The target is a cAMP-binding protein from Pseudomonadota, or possibly one domain of it.

Target sequence: MNLIELFRHETDVAAIPAGQAVFRAGEPGNVMYVLISGTADVMVGDVVVERAEPGALLGEMALVEHAPRTATVTAVRDCVLVPIDAARFHFLVQQTPYFATHVMKVMAERLRKMDLRLLEAQAKKPG

Starting minibinder sequence: QPIKNKKEAQELIHKDAMEVVKALKASGHIVAKLELAKVLRALLKNVKDPYFDPVIKQLDEILN

Predicted complex (target, then binder):
């Protein structure tokens, strides 16, 4: 079972048209999202650091610590997202082991991408 | 595939958690490493199962 299957009957969704932000850097945030359909860019400053595809998690740090959004997430295609607040996050973690393992996999993949970019920047150092 | 019992769920979660811990220990990206360690720790604490206490301790070592 994957995250999209877990939420296939979900009615509490956010629909974000192409070109609009799901959330912006500096905003307060207490909700994470699962991307069900569409694609979105994750931007830090002026740099797109990730193209999010269905199954991706967005904004999960808001559930770990009380901090402003560190990135801007903008829909590239019309997006459907499932919002998950703290209470729902706790429920899903306890009741749905696939949610927990998928969160772990998404975070590990994100870390590996950041490590790769660091190594590439070191190898391609200008000048 | 559906998880059939608690022990199977514990083993699934532990396996994936240890893959993340391995990636954390190998990472040179300090900020992302610490942020991910905090997320994983919170996730395992929310499972509320002492089975994962040894993994949480490894995460505490990474965070310290």
């Amino acid at each position: 079972m994957n995250l999209i299957e877990l939420f296939r009957h979900e009615t509490d969704v956010a629909a974000i048209p192409a070109g609009q932000a799901v959330f912006r850097a500096g905003e307060p945030g207490n909700v994470m999202y699962v991307l069900i359909s569409g694609t979105a860019d994750v931007m830090v400053g002026d740099v797109v650091v990730e193209r999010a595809e269905p199954g991706a998690l967005l904004g999960e740090m808001a559930l770990v610590e009380h901090a402003p959004r560190t990135a801007t997430v903008t829909a590239v295609r019309d997006c459907v997202l499932v919002p998950i607040d703290a209470a729902r996050f706790h429920f899903l973690v306890q009741q749905t082991p696939y949610f927990a393992t998928h969160v772990m996999k998404v975070m590990a993949e994100r870390l590996r991408k950041m490590d790769l970019r660091l190594l590439e920047a070191q190898a391609k150092k200008p000048g | 595939q559906p998880i059939k019992n608690k022990k199977e769920a514990q083993e699934l979660i532990h396996k994936d958690a240890m893959e993340v811990v391995k990636a954390l220990k190998a990472s040179g990206h300090i900020v992302a490493k610490l942020e991910l360690a905090k997320v994983l720790r919170a996730l395992l604490k929310n499972v509320k199962d002492p089975y994962f206490d040894p993994v949480i301790k490894q995460l505490d070592e990474i965070l310290n």

Every structure and outcome here is a computer prediction, untested by experiment.

Problem: Does the binder's p.Leu40Arg mutant bind the target less well than the starting design?

Solution: Yes, it is predicted to bind less well. Leu40, in the binder's second helix, rests against the target's Met104. With arginine there, the binder cannot be placed reliably, probably because a charge is costly to bury beside a greasy methionine. The starting design remains the running best.

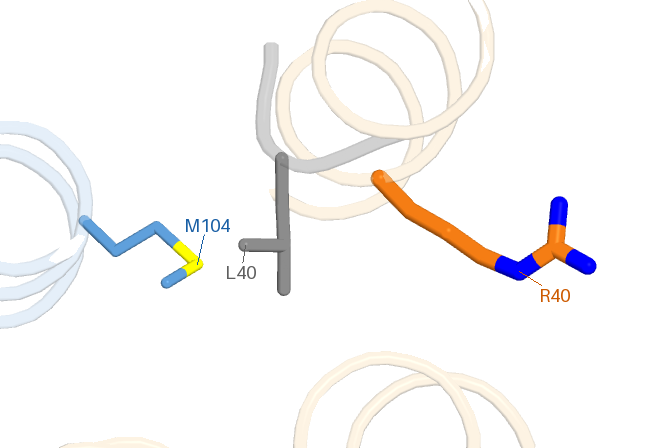
The p.Leu40Arg mutation beside target Met104, with the old side chain in gray, the new one in orange and the target in blue. Each close-up shows one of several predicted models, with close polar atoms joined by dashes; some don't hold up in repeat predictions, and the text doesn't count them.

Problem: What's p.Lys4Leu likely to do to binding?

Solution: Likely enhance it, by a large predicted margin. Lys4, in the binder's opening loop, has no consistent partner, whereas leucine settles against the target's Pro97 and Tyr98, whose rings plausibly suit a nonpolar neighbor. Binder Gln1 and Pro2 also engage Tyr98, although binder Lys38 loses its salt bridge to target Glu65. This mutant becomes the running best.

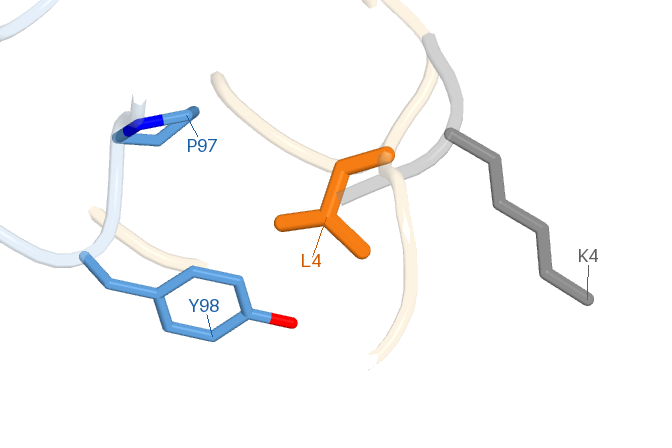
The p.Lys4Leu mutation with target Pro97 and Tyr98, the old binder overlaid on the new pose.

Problem: Does p.His29Ile reduce binding to the target?

Solution: Yes, it sharply reduces predicted binding. His29, in the loop between the binder's helices, touches the target's Met114 and Leu118. Isoleucine keeps both and adds target Asp115, so the contacts alone don't explain the drop.

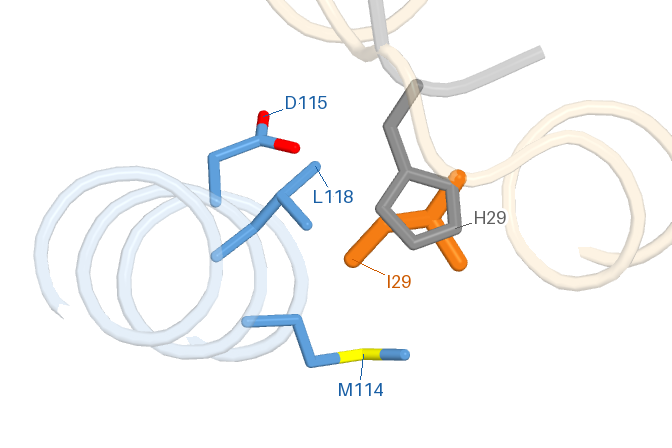
The p.His29Ile mutation with target Met114, Asp115 and Leu118.

Problem: Does the p.Pro2Lys mutant hold on to the target more tightly?

Solution: Seemingly not; its modelled grip loosens. Binder Pro2 makes a backbone hydrogen bond to the target's Tyr98, which lysine only grazes. Proline restricts the backbone, and that stiffness may hold the opening loop in position for the bond.

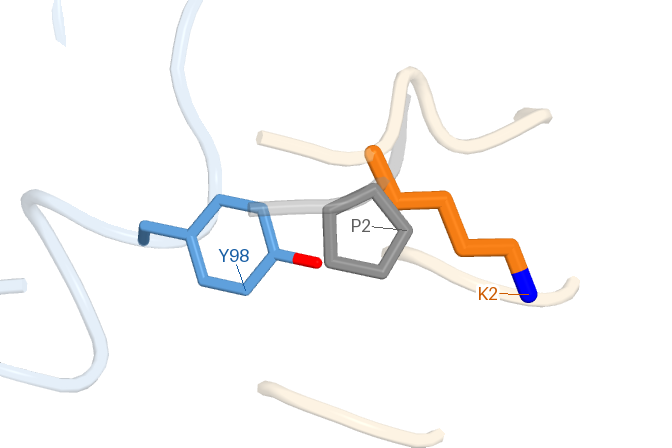
The p.Pro2Lys mutation beside target Tyr98.

Problem: Does the p.His29Asn mutant bind less well than the running best?

Solution: Yes, far less well in the prediction. Where the binder's histidine leans on target Met114 and Leu118, the smaller asparagine hardly reaches them. Since a nonpolar and a polar replacement both fare badly, the site may favor histidine's combination of a flat ring and polar atoms.

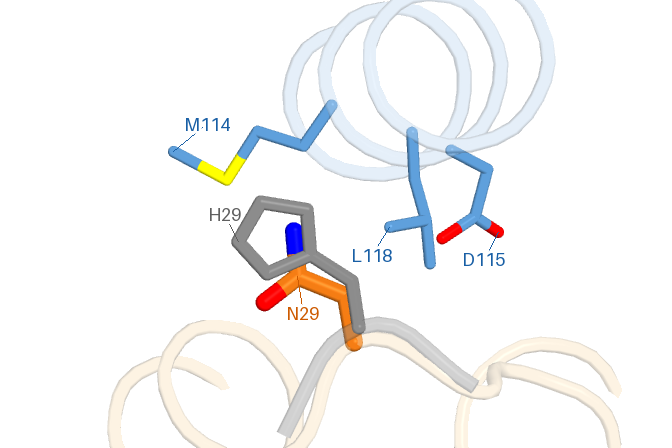
The p.His29Asn mutation with target Met114, Asp115 and Leu118.

Problem: What's p.Lys33Met likely to do to binding?

Solution: Likely diminish it, and the computed loss is large. Lys33, in the binder's second helix, only brushes the target's Leu111, yet the methionine mutant has no dependable docked position. Methionine is similarly long but uncharged, hinting that the charge matters in a way the contacts don't reveal.

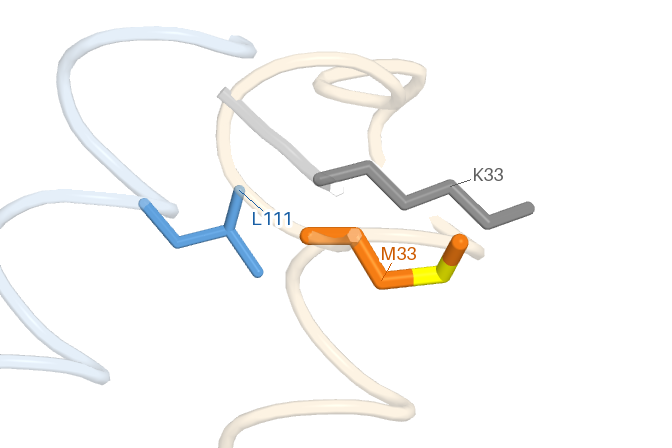
The p.Lys33Met mutation near target Leu111, the mutant overlaid on the earlier design's pose.

Problem: Does p.Lys33Ser reduce binding to the target?

Solution: Yes, it is expected to reduce it greatly. A small polar side chain also leaves the binder's placement uncertain. Both replacements remove a positive charge from a position that scarcely meets target Leu111, so Lys33 may instead support the binder's own fold.

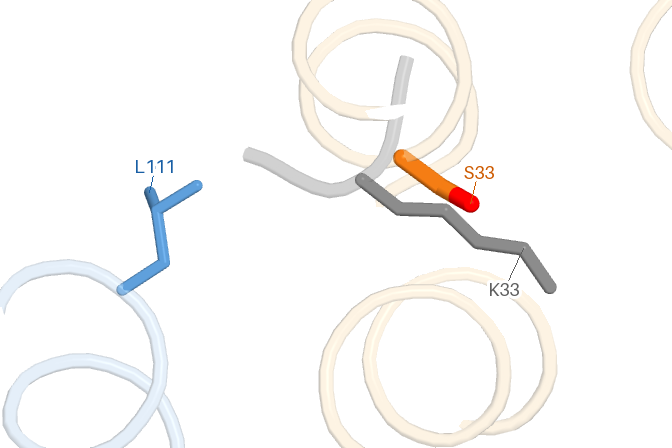
The p.Lys33Ser mutation near target Leu111.

Problem: Does the p.Leu36Thr mutant hold on to the target more tightly?

Solution: Seemingly yes; its predicted grip tightens. In the binder's second helix, leucine meets the target's Leu111, while threonine meets Met107. Binder Asp16 also gains a salt bridge with target Lys105, and binder Gly28 a backbone hydrogen bond to target Asp115. The smaller side chain may let the binder seat itself better. This mutation joins p.Lys4Leu in the running best.

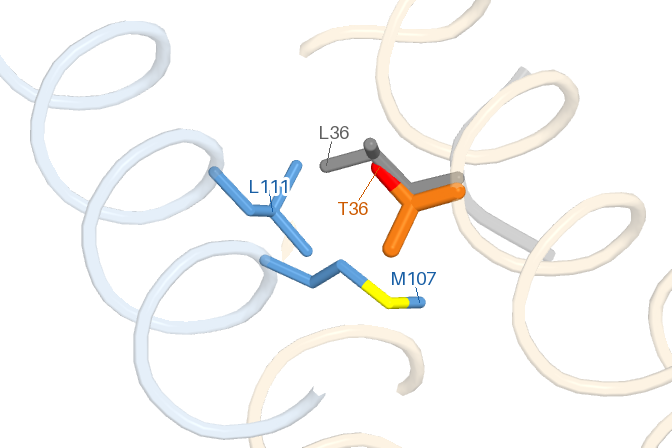
The p.Leu36Thr mutation with target Met107 and Leu111.

Problem: Does the p.Asn46Ile mutant bind less well than the running best?

Solution: No, it is predicted to bind about as well. Asn46, late in the binder's second helix, touches target Phe89 and makes a backbone hydrogen bond to His90. Isoleucine spreads across the target's Phe89, His90, Val93 and Gln94, with a backbone bond to Gln94. Binder Val47 and Lys48 lose their contacts with that patch, perhaps cancelling the gain. The mutation is not kept.

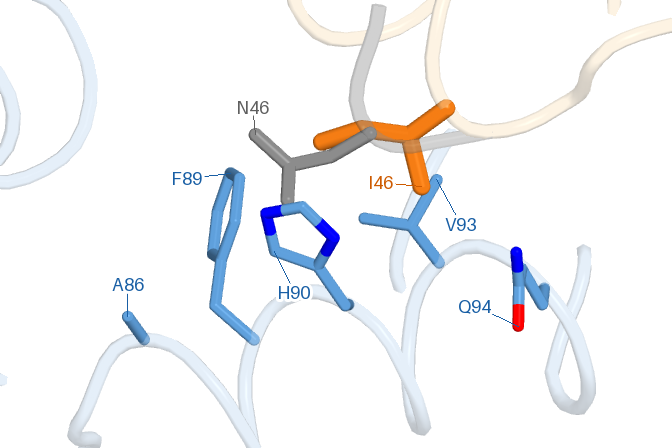
The p.Asn46Ile mutation with target Ala86, Phe89, His90, Val93 and Gln94.

Problem: What's p.Ser27Met likely to do to binding?

Solution: Likely diminish it, with a steep predicted drop. Ser27, in the binder's connecting loop, sits against target Leu111 and hydrogen-bonds to target Asp115. With methionine, no convincing bound arrangement emerges. Losing the hydroxyl that pairs with the aspartate could be responsible, as could the extra bulk.

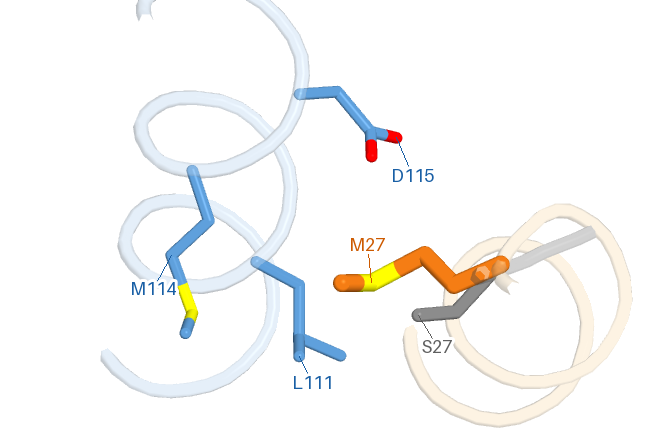
The p.Ser27Met mutation with target Leu111, Met114 and Asp115.

Problem: Does p.Val39Phe reduce binding to the target?

Solution: No, it increases predicted binding. Val39, midway along the binder's second helix, contacts the target's Glu60, Met61 and Met107. Phenylalanine gives up Met61, keeps the others and reaches target Met32, Val64, Phe89 and Val103. Its ring appears to fill a largely hydrophobic pocket that is too deep for valine. The running best now carries this mutation too.

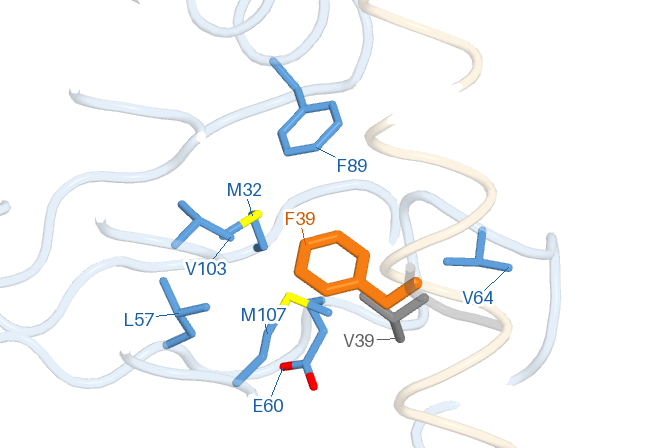
The p.Val39Phe mutation with target Met32, Leu57, Glu60, Val64, Phe89, Val103 and Met107.

Problem: Does the p.Leu40Trp mutant hold on to the target more tightly?

Solution: Seemingly not; its computed grip loosens a great deal. Tryptophan touches target Met104 and Met107, just as leucine does in the running best. However, Asp16, Val20 and Ala23 in the binder's first helix lose their packing against target Lys105, Met107 and Arg112, respectively. The large ring may wedge that helix away. Taken with arginine, this suggests a site suited to a medium-sized nonpolar side chain.

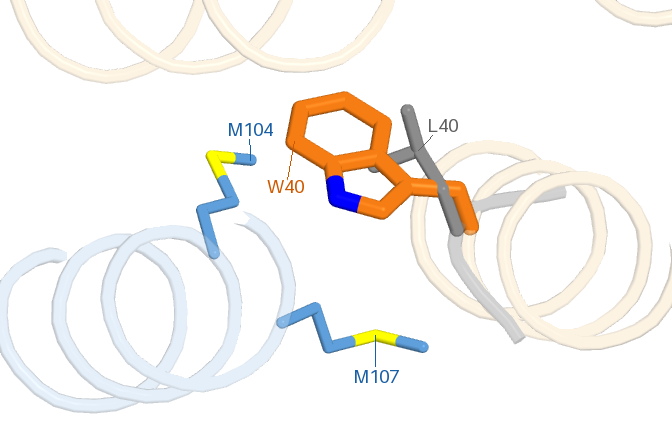
The p.Leu40Trp mutation with target Met104 and Met107.

Problem: Does the p.Asn46Ser mutant bind less well than the running best?

Solution: No, about as well in the prediction. Binder Asn46 now lies against target Phe89, His90 and Val93 and hydrogen-bonds to His90. Serine retains only the Val93 contact and a backbone hydrogen bond to target Gln94. With isoleucine also tolerated, asparagine's side chain seems dispensable, though it stays in the running best.

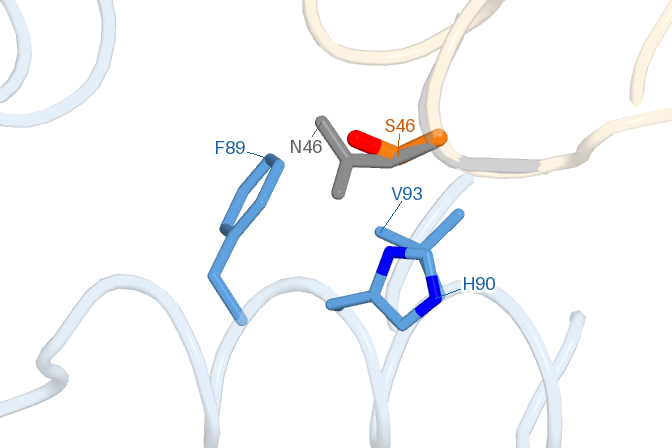
The p.Asn46Ser mutation with target Phe89, His90 and Val93.

Problem: What's p.Gly28Lys likely to do to binding?

Solution: Likely nothing; predicted binding is about the same. In the binder's connecting loop, glycine and lysine both make a backbone hydrogen bond to target Asp115. Such a bond needs no particular side chain, which may explain the tolerance. The running best keeps glycine.

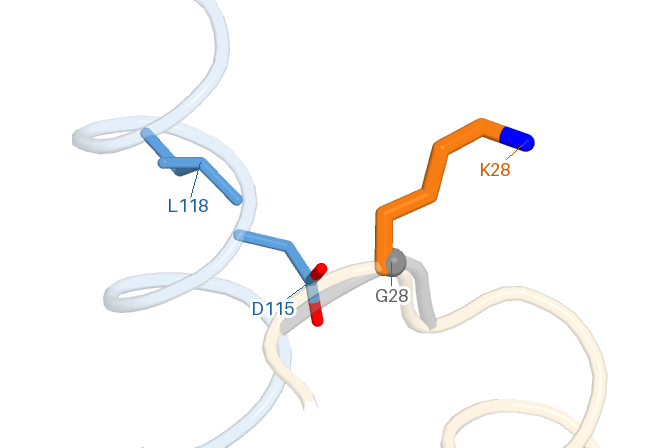
The p.Gly28Lys mutation with target Asp115 and Leu118.

Problem: Does p.Glu35Met reduce binding to the target?

Solution: No, modelled binding holds. Glutamate and methionine both reach from the binder's second helix to target Met61, suggesting that this contact does not depend on charge. Binder Leu4 and His29 regain contact with target Pro97 and Leu118, respectively, without a clear benefit, and the mutation is not carried forward.

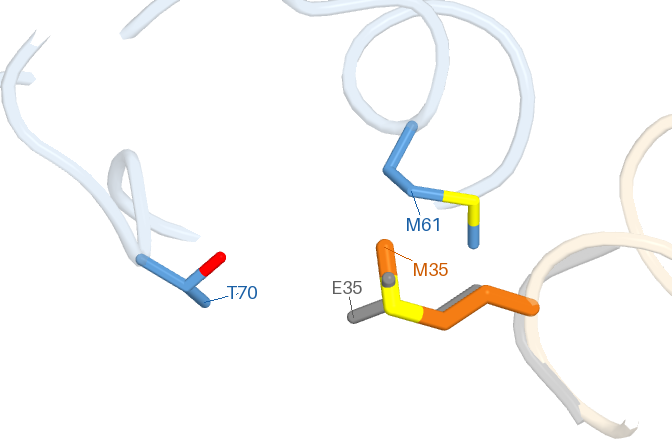
The p.Glu35Met mutation with target Met61 and Thr70.

Problem: Does the p.Ile13Tyr mutant hold on to the target more tightly?

Solution: Seemingly not; its grip is predicted to loosen. Ile13, in the binder's first helix, nestles among target Pro97, Ala100, Thr101 and Met104. Tyrosine keeps only Ala100 and Met104, while binder Ala9, Asp16 and Leu43 also lose contacts. The longer, polar-tipped ring probably fits this spot poorly and unsettles its neighbors.

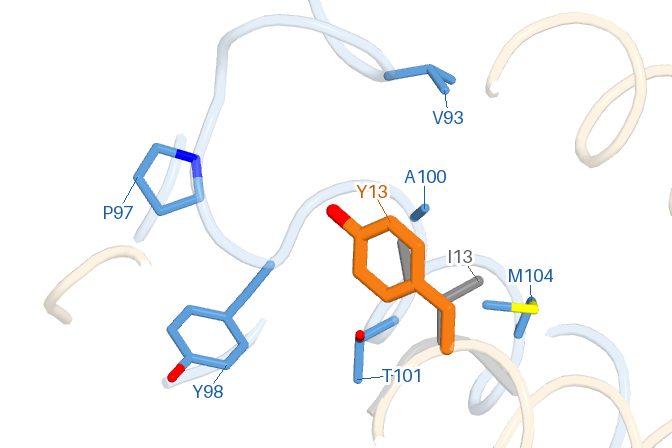
The p.Ile13Tyr mutation with target Val93, Pro97, Tyr98, Ala100, Thr101 and Met104.

Problem: Does the p.Ala17Arg mutant bind less well than the running best?

Solution: Yes, it is expected to bind far less well. Ala17, in the binder's first helix, only skims target Met104, but arginine leaves no trustworthy model of the complex. A long, charged side chain likely finds neither room nor a suitable partner there.

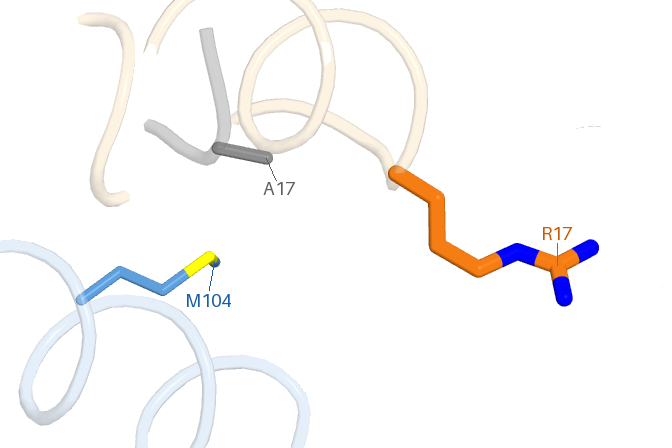
The p.Ala17Arg mutation near target Met104, the mutant overlaid on the earlier design's pose.

The best design overall is p.Lys4Leu/p.Leu36Thr/p.Val39Phe. It has a confidently modelled interface and is predicted to bind far better than the starting design.

Its sequence: QPILNKKEAQELIHKDAMEVVKALKASGHIVAKLETAKFLRALLKNVKDPYFDPVIKQLDEILN

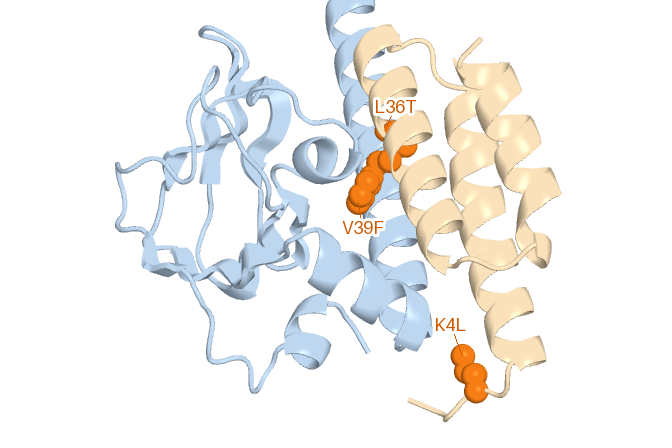
The whole final complex, with the target in pale blue, the binder in pale orange and the side chains of p.Lys4Leu/p.Leu36Thr/p.Val39Phe as orange spheres.

Against this target, the predictions favor a mostly nonpolar binding face with each side chain sized to its site. That means leucine at binder position 4, by the target's Tyr98, and phenylalanine at 39, in the pocket lined by target Met32, Val64, Phe89 and Val103. Around the target's Met104 and Met107, they favor moderate size: the binder's Ile13 and Leu40, and threonine over leucine at 36. In the connecting loop, they favor keeping Ser27 to hydrogen-bond with target Asp115, and His29 beside target Met114.

Binder positions 28, 35 and 46 accept the replacements tried without a clear predicted gain. The changes to avoid are arginine at 17 or 40, large aromatic rings at 13 or 40, and methionine at 27. The predictions also favor leaving the binder's Pro2 and Lys33 alone. As Lys33 and Ala17 illustrate, a binder residue that hardly meets the target is not necessarily free to change.